Q: A tryptophan sits on a helix at the binding site of this target, a STAS/SEC14 domain-containing protein from a Desulfobacteraceae bacterium. These are the starting sequences.

Target: MAPIDTQTDRSRNLTIHVCTGEISVDEILTALKKFWFGEVTKDVLWDMVEAELNPHEPEIHKIDTFLQRIQRAQLGYKRRGGKTALVGARQYIFLILRQFKAWADTVGNTPFEFQEFNDVEEAMQWLTSEE

Starting 80-residue minibinder: NRKEEFARKEGENLEKFQEDLSKLYEKFMPKYKEYDKKNGRKGKDAKELKKINKAYDKEAAKIREKYLKKKAKIIKEFKQ

In silico complex, binder last:
């Protein structure tokens, strides 16, 4: 059974990654690769409410490296003005987001903003809000 | 050549920044896991959570400041 179930809602220009069980960095990277080299949407939701990080995957930097590669390839325009929401129920999961924010705020001109939530409904309200 | 030296120094600075962030992740992962174990999925002790978050933010800011300070020095060294 796939631990990351990706659903694309083209009517809302939104991709949802539902993560359940133990999730590895490599599984996150696989989902990111399928997204960026496939059907890119402006908005993204990572639902990690039922997810656990694999305790043997401390190498979160692989995700930063991949996103930097996307930026160097000038593919970031596909997400311009977009939003990424991370929804979680456990605080250690948000450490991933905090690492991304530390990286993005410092080294990157990321084309999208991202925010953490405890509630999928709240995240969806933010994703559908007008700029 | 100066262009190649600038790129090399900036690359080394970036690698150090990534390394420092990875160490910060390893340092704080067990702190958040311990918090979650004691407080459940919804987090009951808001003061303790704010304390952990504040400590993380402080260390992350120091790592960011070190990177940005070094970057500014590298840029200054290569200006006319």
């Amino acid at each position: 059974m796939a631990p990351i179930d990706t659903q694309t809602d083209r009517s809302r220009n939104l991709t949802i990654h539902v993560c359940t069980g133990e999730i590895s960095v490599d599984e996150i990277l696989t989902a990111l690769k399928k997204f960026w080299f496939g059907e890119v949407t402006k908005d993204v939701l990572w639902d990690m409410v039922e997810a656990e990080l694999n305790p043997h995957e401390p190498e979160i930097h692989k995700i930063d490296t991949f996103l930097q590669r996307i930026q160097r390839a000038q593919l970031g325009y596909k997400r311009r003005g977009g939003k990424t929401a991370l929804v979680g129920a456990r605080q250690y999961i948000f450490l991933i987001l905090r690492q991304f924010k530390a990286w993005a705020d410092t080294v990157g001109n990321t084309p999208f903003e991202f925010q953490e939530f405890n509630d999928v409904e709240e995240a969806m309200q933010w994703l559908t809000s007008e700029e | 050549n100066r262009k190649e030296e600038f790129a090399r120094k900036e690359g080394e600075n970036l690698e150090k920044f990534q390394e420092d962030l990875s160490k910060l992740y390893e340092k704080f992962m067990p702190k958040y896991k311990e918090y979650d174990k004691k407080n459940g999925r919804k987090g009951k002790d808001a003061k303790e959570l704010k304390k952990i978050n504040k400590a993380y933010d402080k260390e992350a800011a120091k790592i960011r400041e070190k990177y940005l300070k070094k970057k500014a020095k590298i840029i200054k060294e290569f200006k006319q």

How do the two meet?

A: The binder's first helix runs from that tryptophan, target W103, past L95 to Y92. A loop approaches target R90, and the second helix returns past R98 to T106. All structures and binding effects here are computed estimates, untested by experiment.

Q: The first candidate mutates binder F to Y at position 17, Y to I at 25 and Y to Q at 32. How does it fare?

A: The calculation strongly disfavors it. In the starting first helix, F17 rests against target W103, T106 and V107, Y25 against I60, L95 and Q99, and Y32 against Q91, Y92 and L95. The candidate has no reliable modeled placement, so its contacts cannot explain the result.

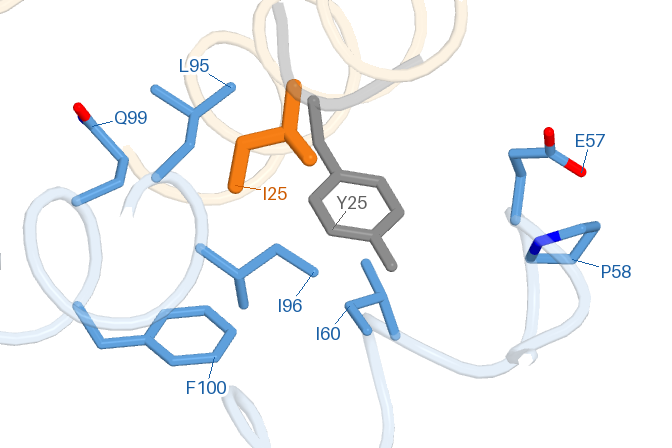
Y to I at position 25 near target I60, L95 and Q99, with old side chains gray, new ones orange and target residues blue. In every panel, a dashed line is a polar contact in that particular model; the text goes by what most predictions agree on, which may be fewer bonds.

Q: What about Y to F at position 25 with M to Y at 29?

A: Predicted binding is essentially unchanged. Without its hydroxyl, binder F25 keeps target L95 and Q99 and trades I60 for P55 and I96. One turn along, Y29 keeps Y92 and trades L95 for P55. The starting design remains the running best.

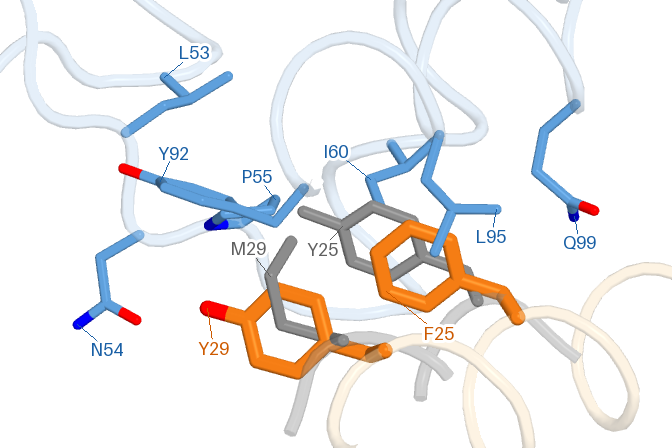
Y to F at position 25 and M to Y at 29, near target P55, Y92 and L95.

Q: And M to Y at position 29, K to N at 44 and R to Q at 64?

A: The calculation is indifferent. Binder Y29 touches only target Y92, and loop position 44 has no lasting contact either way. On the second helix, Q64 keeps the arginine's hydrogen bond to target T106 and swaps a backbone bond to D105 for one to A102, perhaps an even exchange.

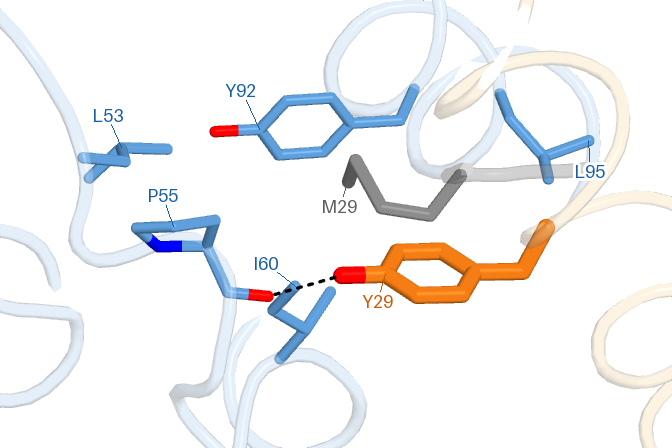
M to Y at position 29, near target Y92 and L95.

Q: What comes of Y to M at position 25 and R to Y at 41?

A: No real change in binding is predicted. Binder M25 offers a flexible nonpolar chain to target L95, I96 and Q99. In the loop, Y41 lies against target A89 and R90. It loses the arginine's bond to the V49 backbone but also removes a positive charge beside R90, effects that may cancel.

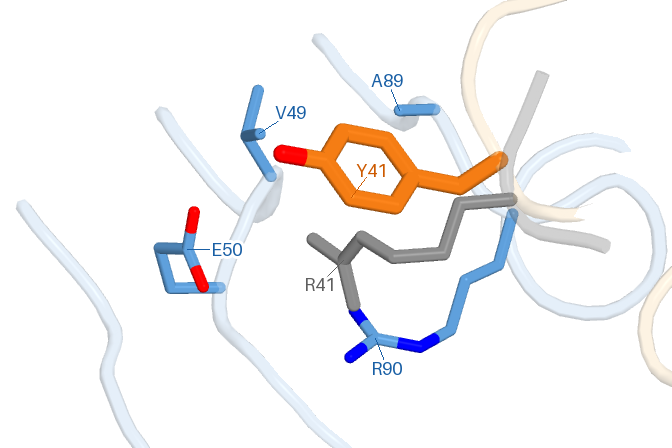
R to Y at position 41, near target V49, A89 and R90.

Q: How about Q to R at position 18, Y to F at 25 and K to V at 33?

A: These are predicted to improve binding, and all are carried into a new running best. Binder R18 stays on target W103 and adds a hydrogen bond to Q68. F25 adds H61 and I96 to the tyrosine's contacts, while V33 keeps Y92 and gains P55. Binder R41 also gains backbone bonds to target M48 and G88, though hydrogen bonds to Q99 disappear. Fuller nonpolar packing may help, but no mutation can be credited alone.

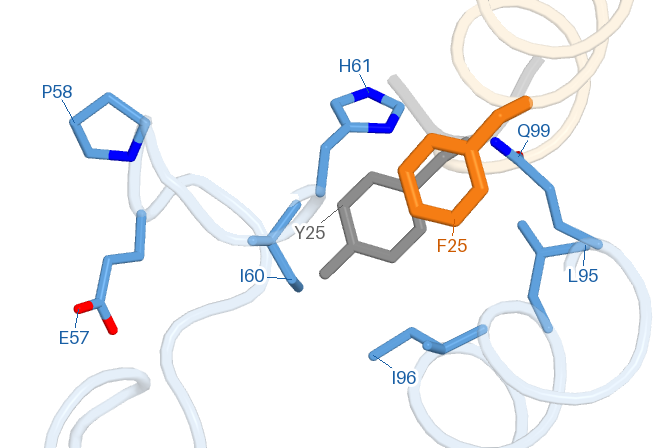
Y to F at position 25, among target I60, H61, L95, I96 and Q99.

Q: From there, what do F to Y at position 17, R to L at 18 and E to R at 26 do?

A: They are predicted to impair binding. Binder Y17 hydrogen-bonds to target T106 and the A102 backbone but leaves W103. L18 cannot bond to target Q68 and only grazes W103, while position 26 stays clear of the target. The new polar contacts may not repay the uncovering of the tryptophan.

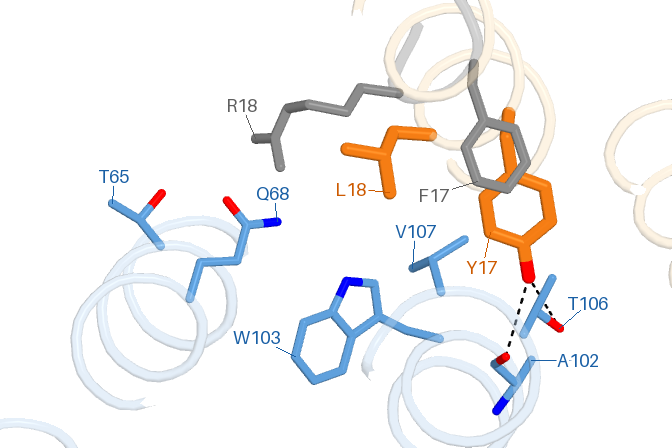
F to Y at position 17 and R to L at 18, near target Q68, W103 and T106.

Q: And L to V at position 21, K to Q at 44 and L to T at 68?

A: A large loss of binding is predicted. The shorter binder V21 touches target Q99 instead of A102 and W103. On the second helix, T68 loses the leucine's contact with target T106, and position 44 still has no partner. Both leucines probably supply useful nonpolar reach.

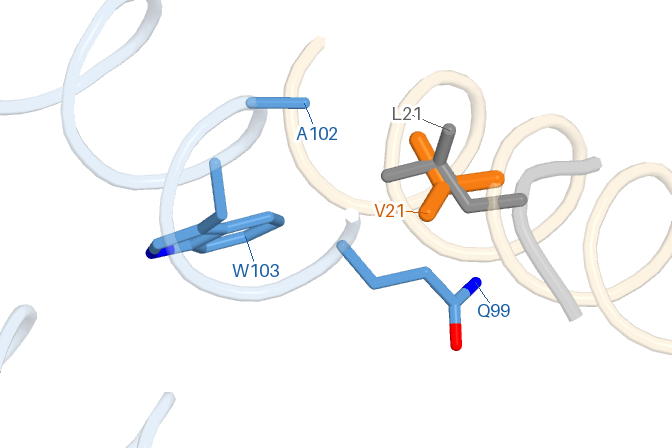
L to V at position 21, near target Q99, A102 and W103.

Q: What happens with M to N at position 29 and K to F at 44?

A: The calculation disfavors the pair. Binder N29 bonds to the backbone of target P55 but abandons Y92 and L95, and F44 merely brushes N118. A small polar side chain seems a poor cover for this nonpolar patch.

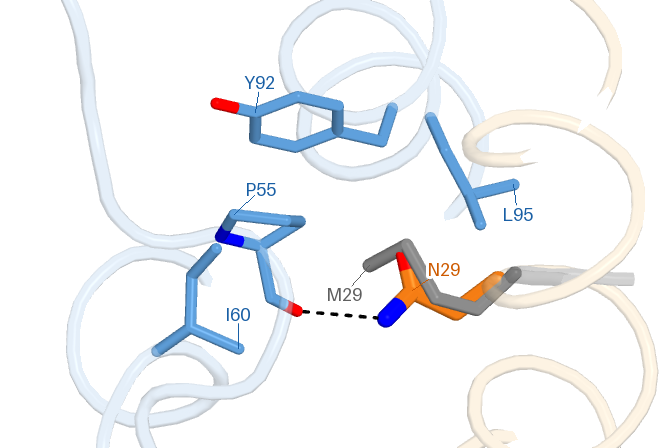
M to N at position 29, near target P55, Y92 and L95.

Q: What of L to A at position 14, K to R at 42 and K to E at 44?

A: Predicted binding is impaired. Early in the binder's first helix, A14 no longer reaches target W103. In the loop, R42 only skims target N118 and E44 makes no lasting contact. Lost packing on the tryptophan is the likeliest cause.

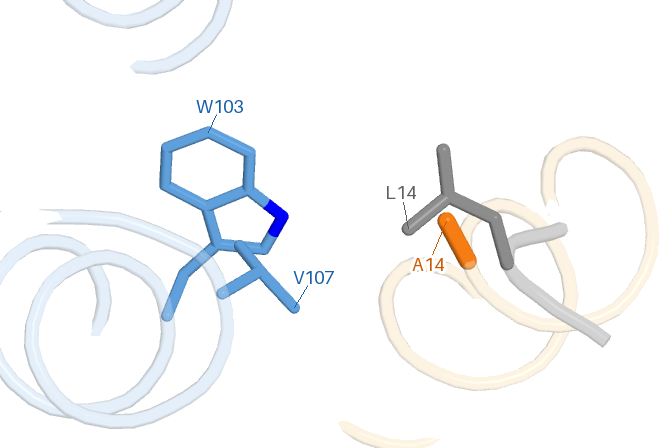
L to A at position 14, near target W103 and V107.

Q: How does the calculation treat M to H at position 29, D to E at 36 and R to K at 41?

A: It disfavors them heavily. Binder H29 trades target Y92 and L95 for P55. Near the end of the first helix, D36 bonds to the backbone of target Q91 and Y92; the longer E36 gains a salt bridge with R90 but loses the Y92 bond. K41 sits by the like-charged R90, without the arginine's E52 salt bridge or backbone bonds to M48, A51 and G88. Any of these losses could contribute.

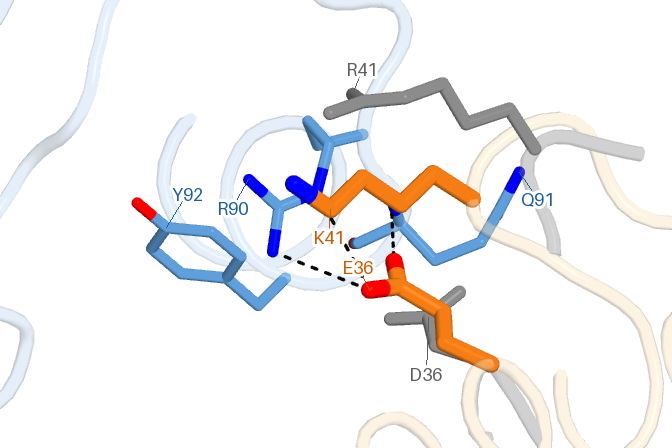
R to K at position 41 and D to E at 36 near target R90, Q91 and Y92, with the old binder laid onto the new pose.

Q: And F to Y at position 17, D to M at 36 and G to Q at 40?

A: This candidate is predicted to impair binding severely. No trustworthy complex emerges, so the cause is uncertain. Methionine cannot reproduce binder D36's bonds to the target backbone, and replacing G40, at the fringe of target R90, may strain the loop. Y17 again adds a hydroxyl where phenylalanine meets target W103.

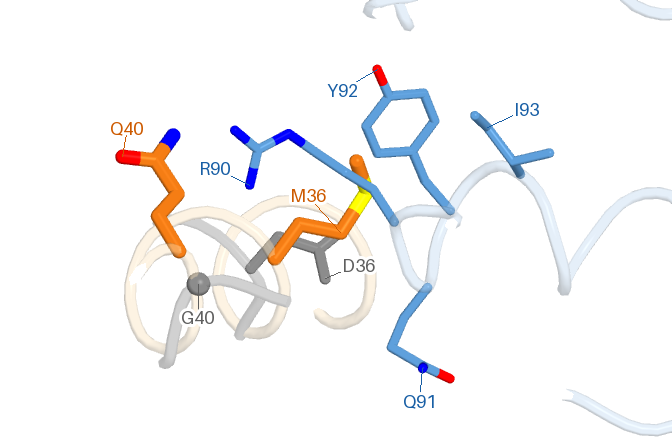
D to M at position 36 and G to Q at 40 near target R90, Q91 and Y92, with the candidate laid onto the earlier design's pose.

Q: What about M to L at position 29 and K to G at 44?

A: The calculation finds little difference, and the running best stays. Binder L29 preserves nonpolar contact with target Y92 and L95 and adds P55. Position 44 gives up no steady contact by losing its side chain.

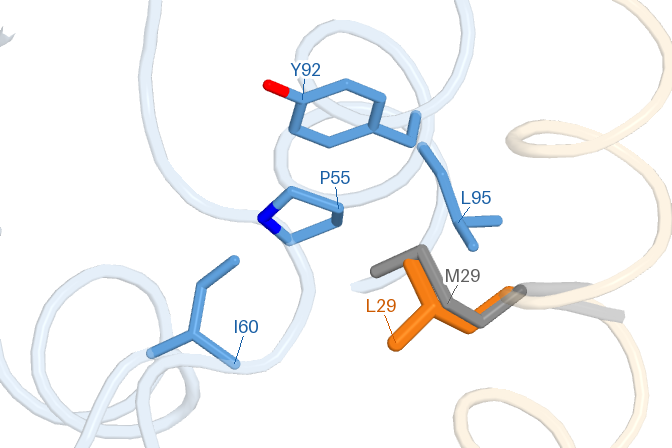
M to L at position 29, near target P55, Y92 and L95.

Q: And M to Y at position 29 with R to K at 41?

A: The calculation favors this pair, and both join the running best. Binder Y29 keeps target Y92 and L95, adds P55 and I60, and bonds to the P55 backbone. K41 loses the E52 salt bridge but bonds to the backbone of target M48, V49, A51 and G88, a loop whose carbonyls should suit lysine's compact charged tip. Binder L21 and Y56 regain their bonds to target Q99. Both mutations appear earlier without a gain, so their value seems to depend on context.

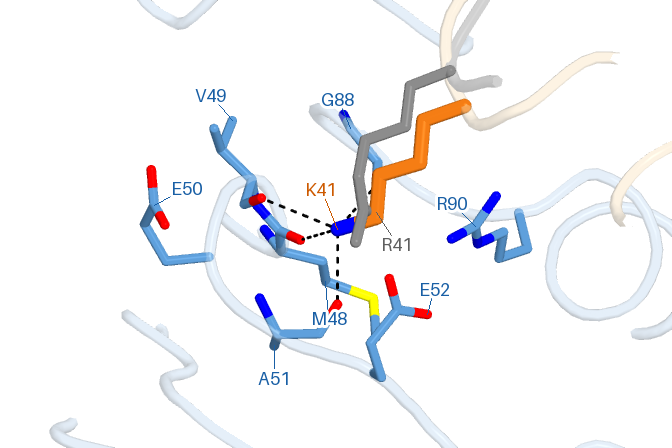
R to K at position 41, among target M48, V49, A51 and G88.

Q: What follows from F to V at position 25, E to Y at 26 and R to Y at 64?

A: Binding is predicted to suffer greatly. The smaller binder V25 keeps target L95 and Q99 but loses H61 and I96. Y26, like the glutamate, hardly meets target H61, and Y64 only grazes T106, where the arginine rests. Thinner packing on both helices may be responsible.

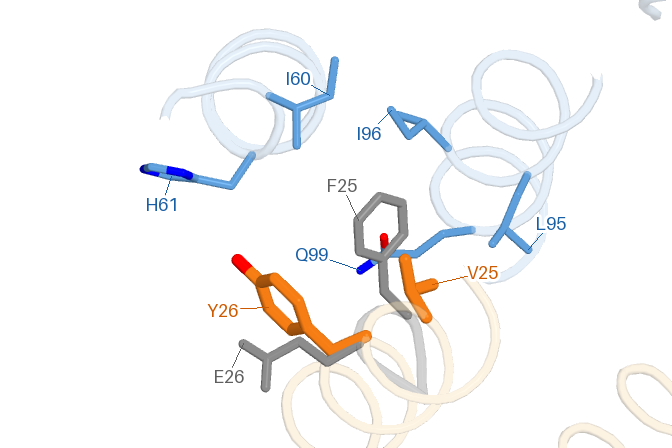
F to V at position 25 and E to Y at 26, near target H61, L95 and I96.

Q: How do K to S at position 42 and R to Y at 64 fare?

A: They are strongly disfavored by the calculation. Binder S42 retains little of the lysine's contact with target N118. Y64 again scarcely reaches target T106, while binder L68 loses T106, F17 loses V107, and D57 loses its salt bridge with R98. A rigid ring at 64 may unsettle its neighbors, though it is never tested alone.

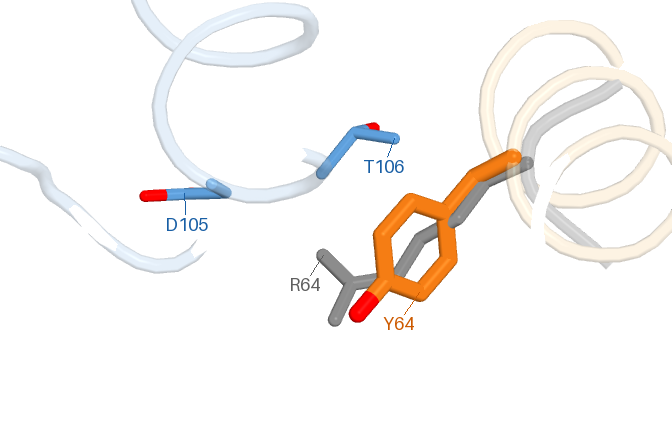
R to Y at position 64, near target D105 and T106.

Q: And L to F at position 21 with R to K at 64?

A: The predicted effect is weaker binding. Binder F21 keeps target A102 and the backbone bond with Q99 but loses W103. K64 retains target T106 and adds A102, which suggests the ring at 21 is the poorer fit.

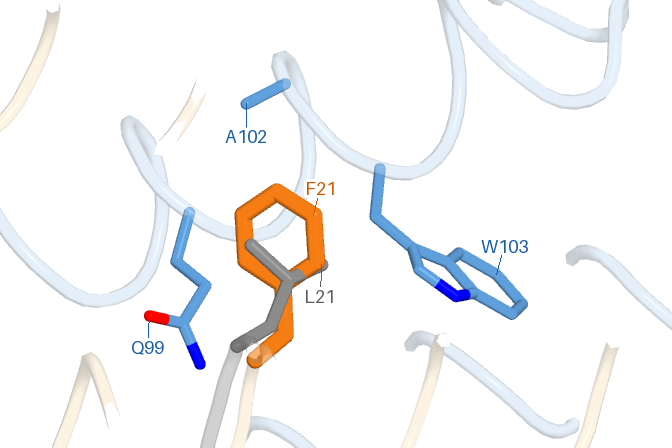
L to F at position 21, near target Q99, A102 and W103.

Q: What about L to E at position 21 and D to A at 36?

A: The calculation disfavors these. Binder E21 stays with target Q99 but leaves A102 and W103, nonpolar surfaces ill suited to a charge. A36 still touches target R90 and Y92 but lacks the carboxylate that bonds to the Q91 and Y92 backbone. Both losses plausibly matter.

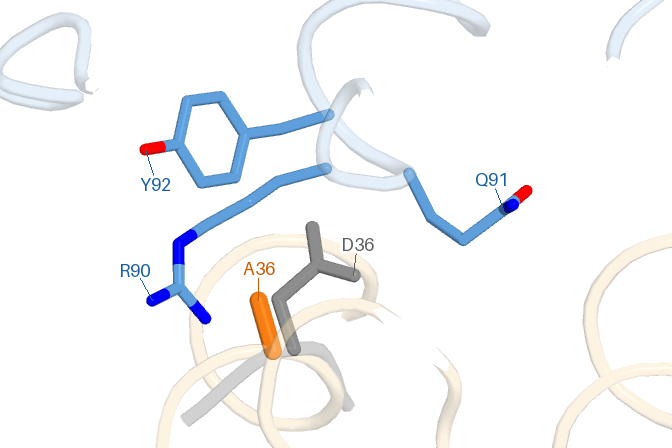
D to A at position 36, near target R90, Q91 and Y92.

Q: Which design is best overall?

A: The one carrying binder R18, F25, Y29, V33 and K41. The calculation favors it strongly over the start and models its interface confidently.

Final sequence: NRKEEFARKEGENLEKFREDLSKLFEKFYPKYVEYDKKNGKKGKDAKELKKINKAYDKEAAKIREKYLKKKAKIIKEFKQ

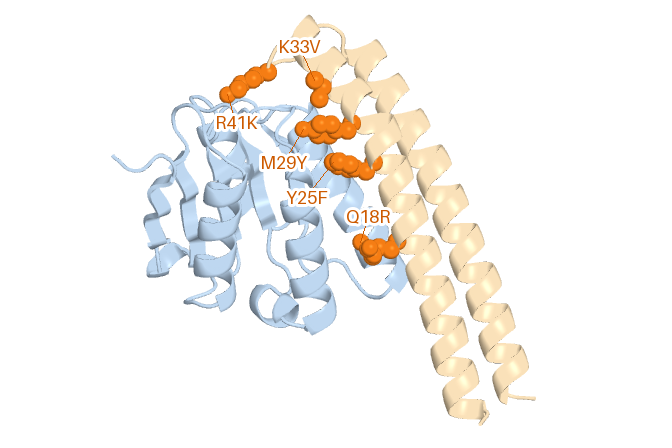
The final complex, with the target pale blue, the binder pale orange and side chains that differ from the start as orange spheres.

Q: What does this target want from a binder?

A: The predictions favor close packing around target W103, supplied by binder L14, F17, L21 and the long side chain of R18. Along target P55, Y92, L95 and I96, they favor large nonpolar or aromatic side chains, here F25, Y29 and Y32, with V33 beside them. Methionine at 25 and leucine at 29 appear tolerated.

Further along, they favor a short carboxylate at binder 36 for the backbone of target Q91 and Y92, and lysine at 41 when it can reach the backbone of M48, V49, A51 and G88. On the second helix, the favored arrangement has Y56 bonding to target Q99, D57 pairing with R98, and a flexible polar residue at 64 joining Y67 and L68 against T106. Position 44 appears permissive.

Mutations mostly come in groups, so individual blame is inferred, but the predictions argue against shrinking binder 14 or 68, replacing L21 or D36, tyrosine at 17 or 64, valine or isoleucine at 25, and asparagine or histidine at 29. New hydrogen bonds generally seem not to repay lost nonpolar packing.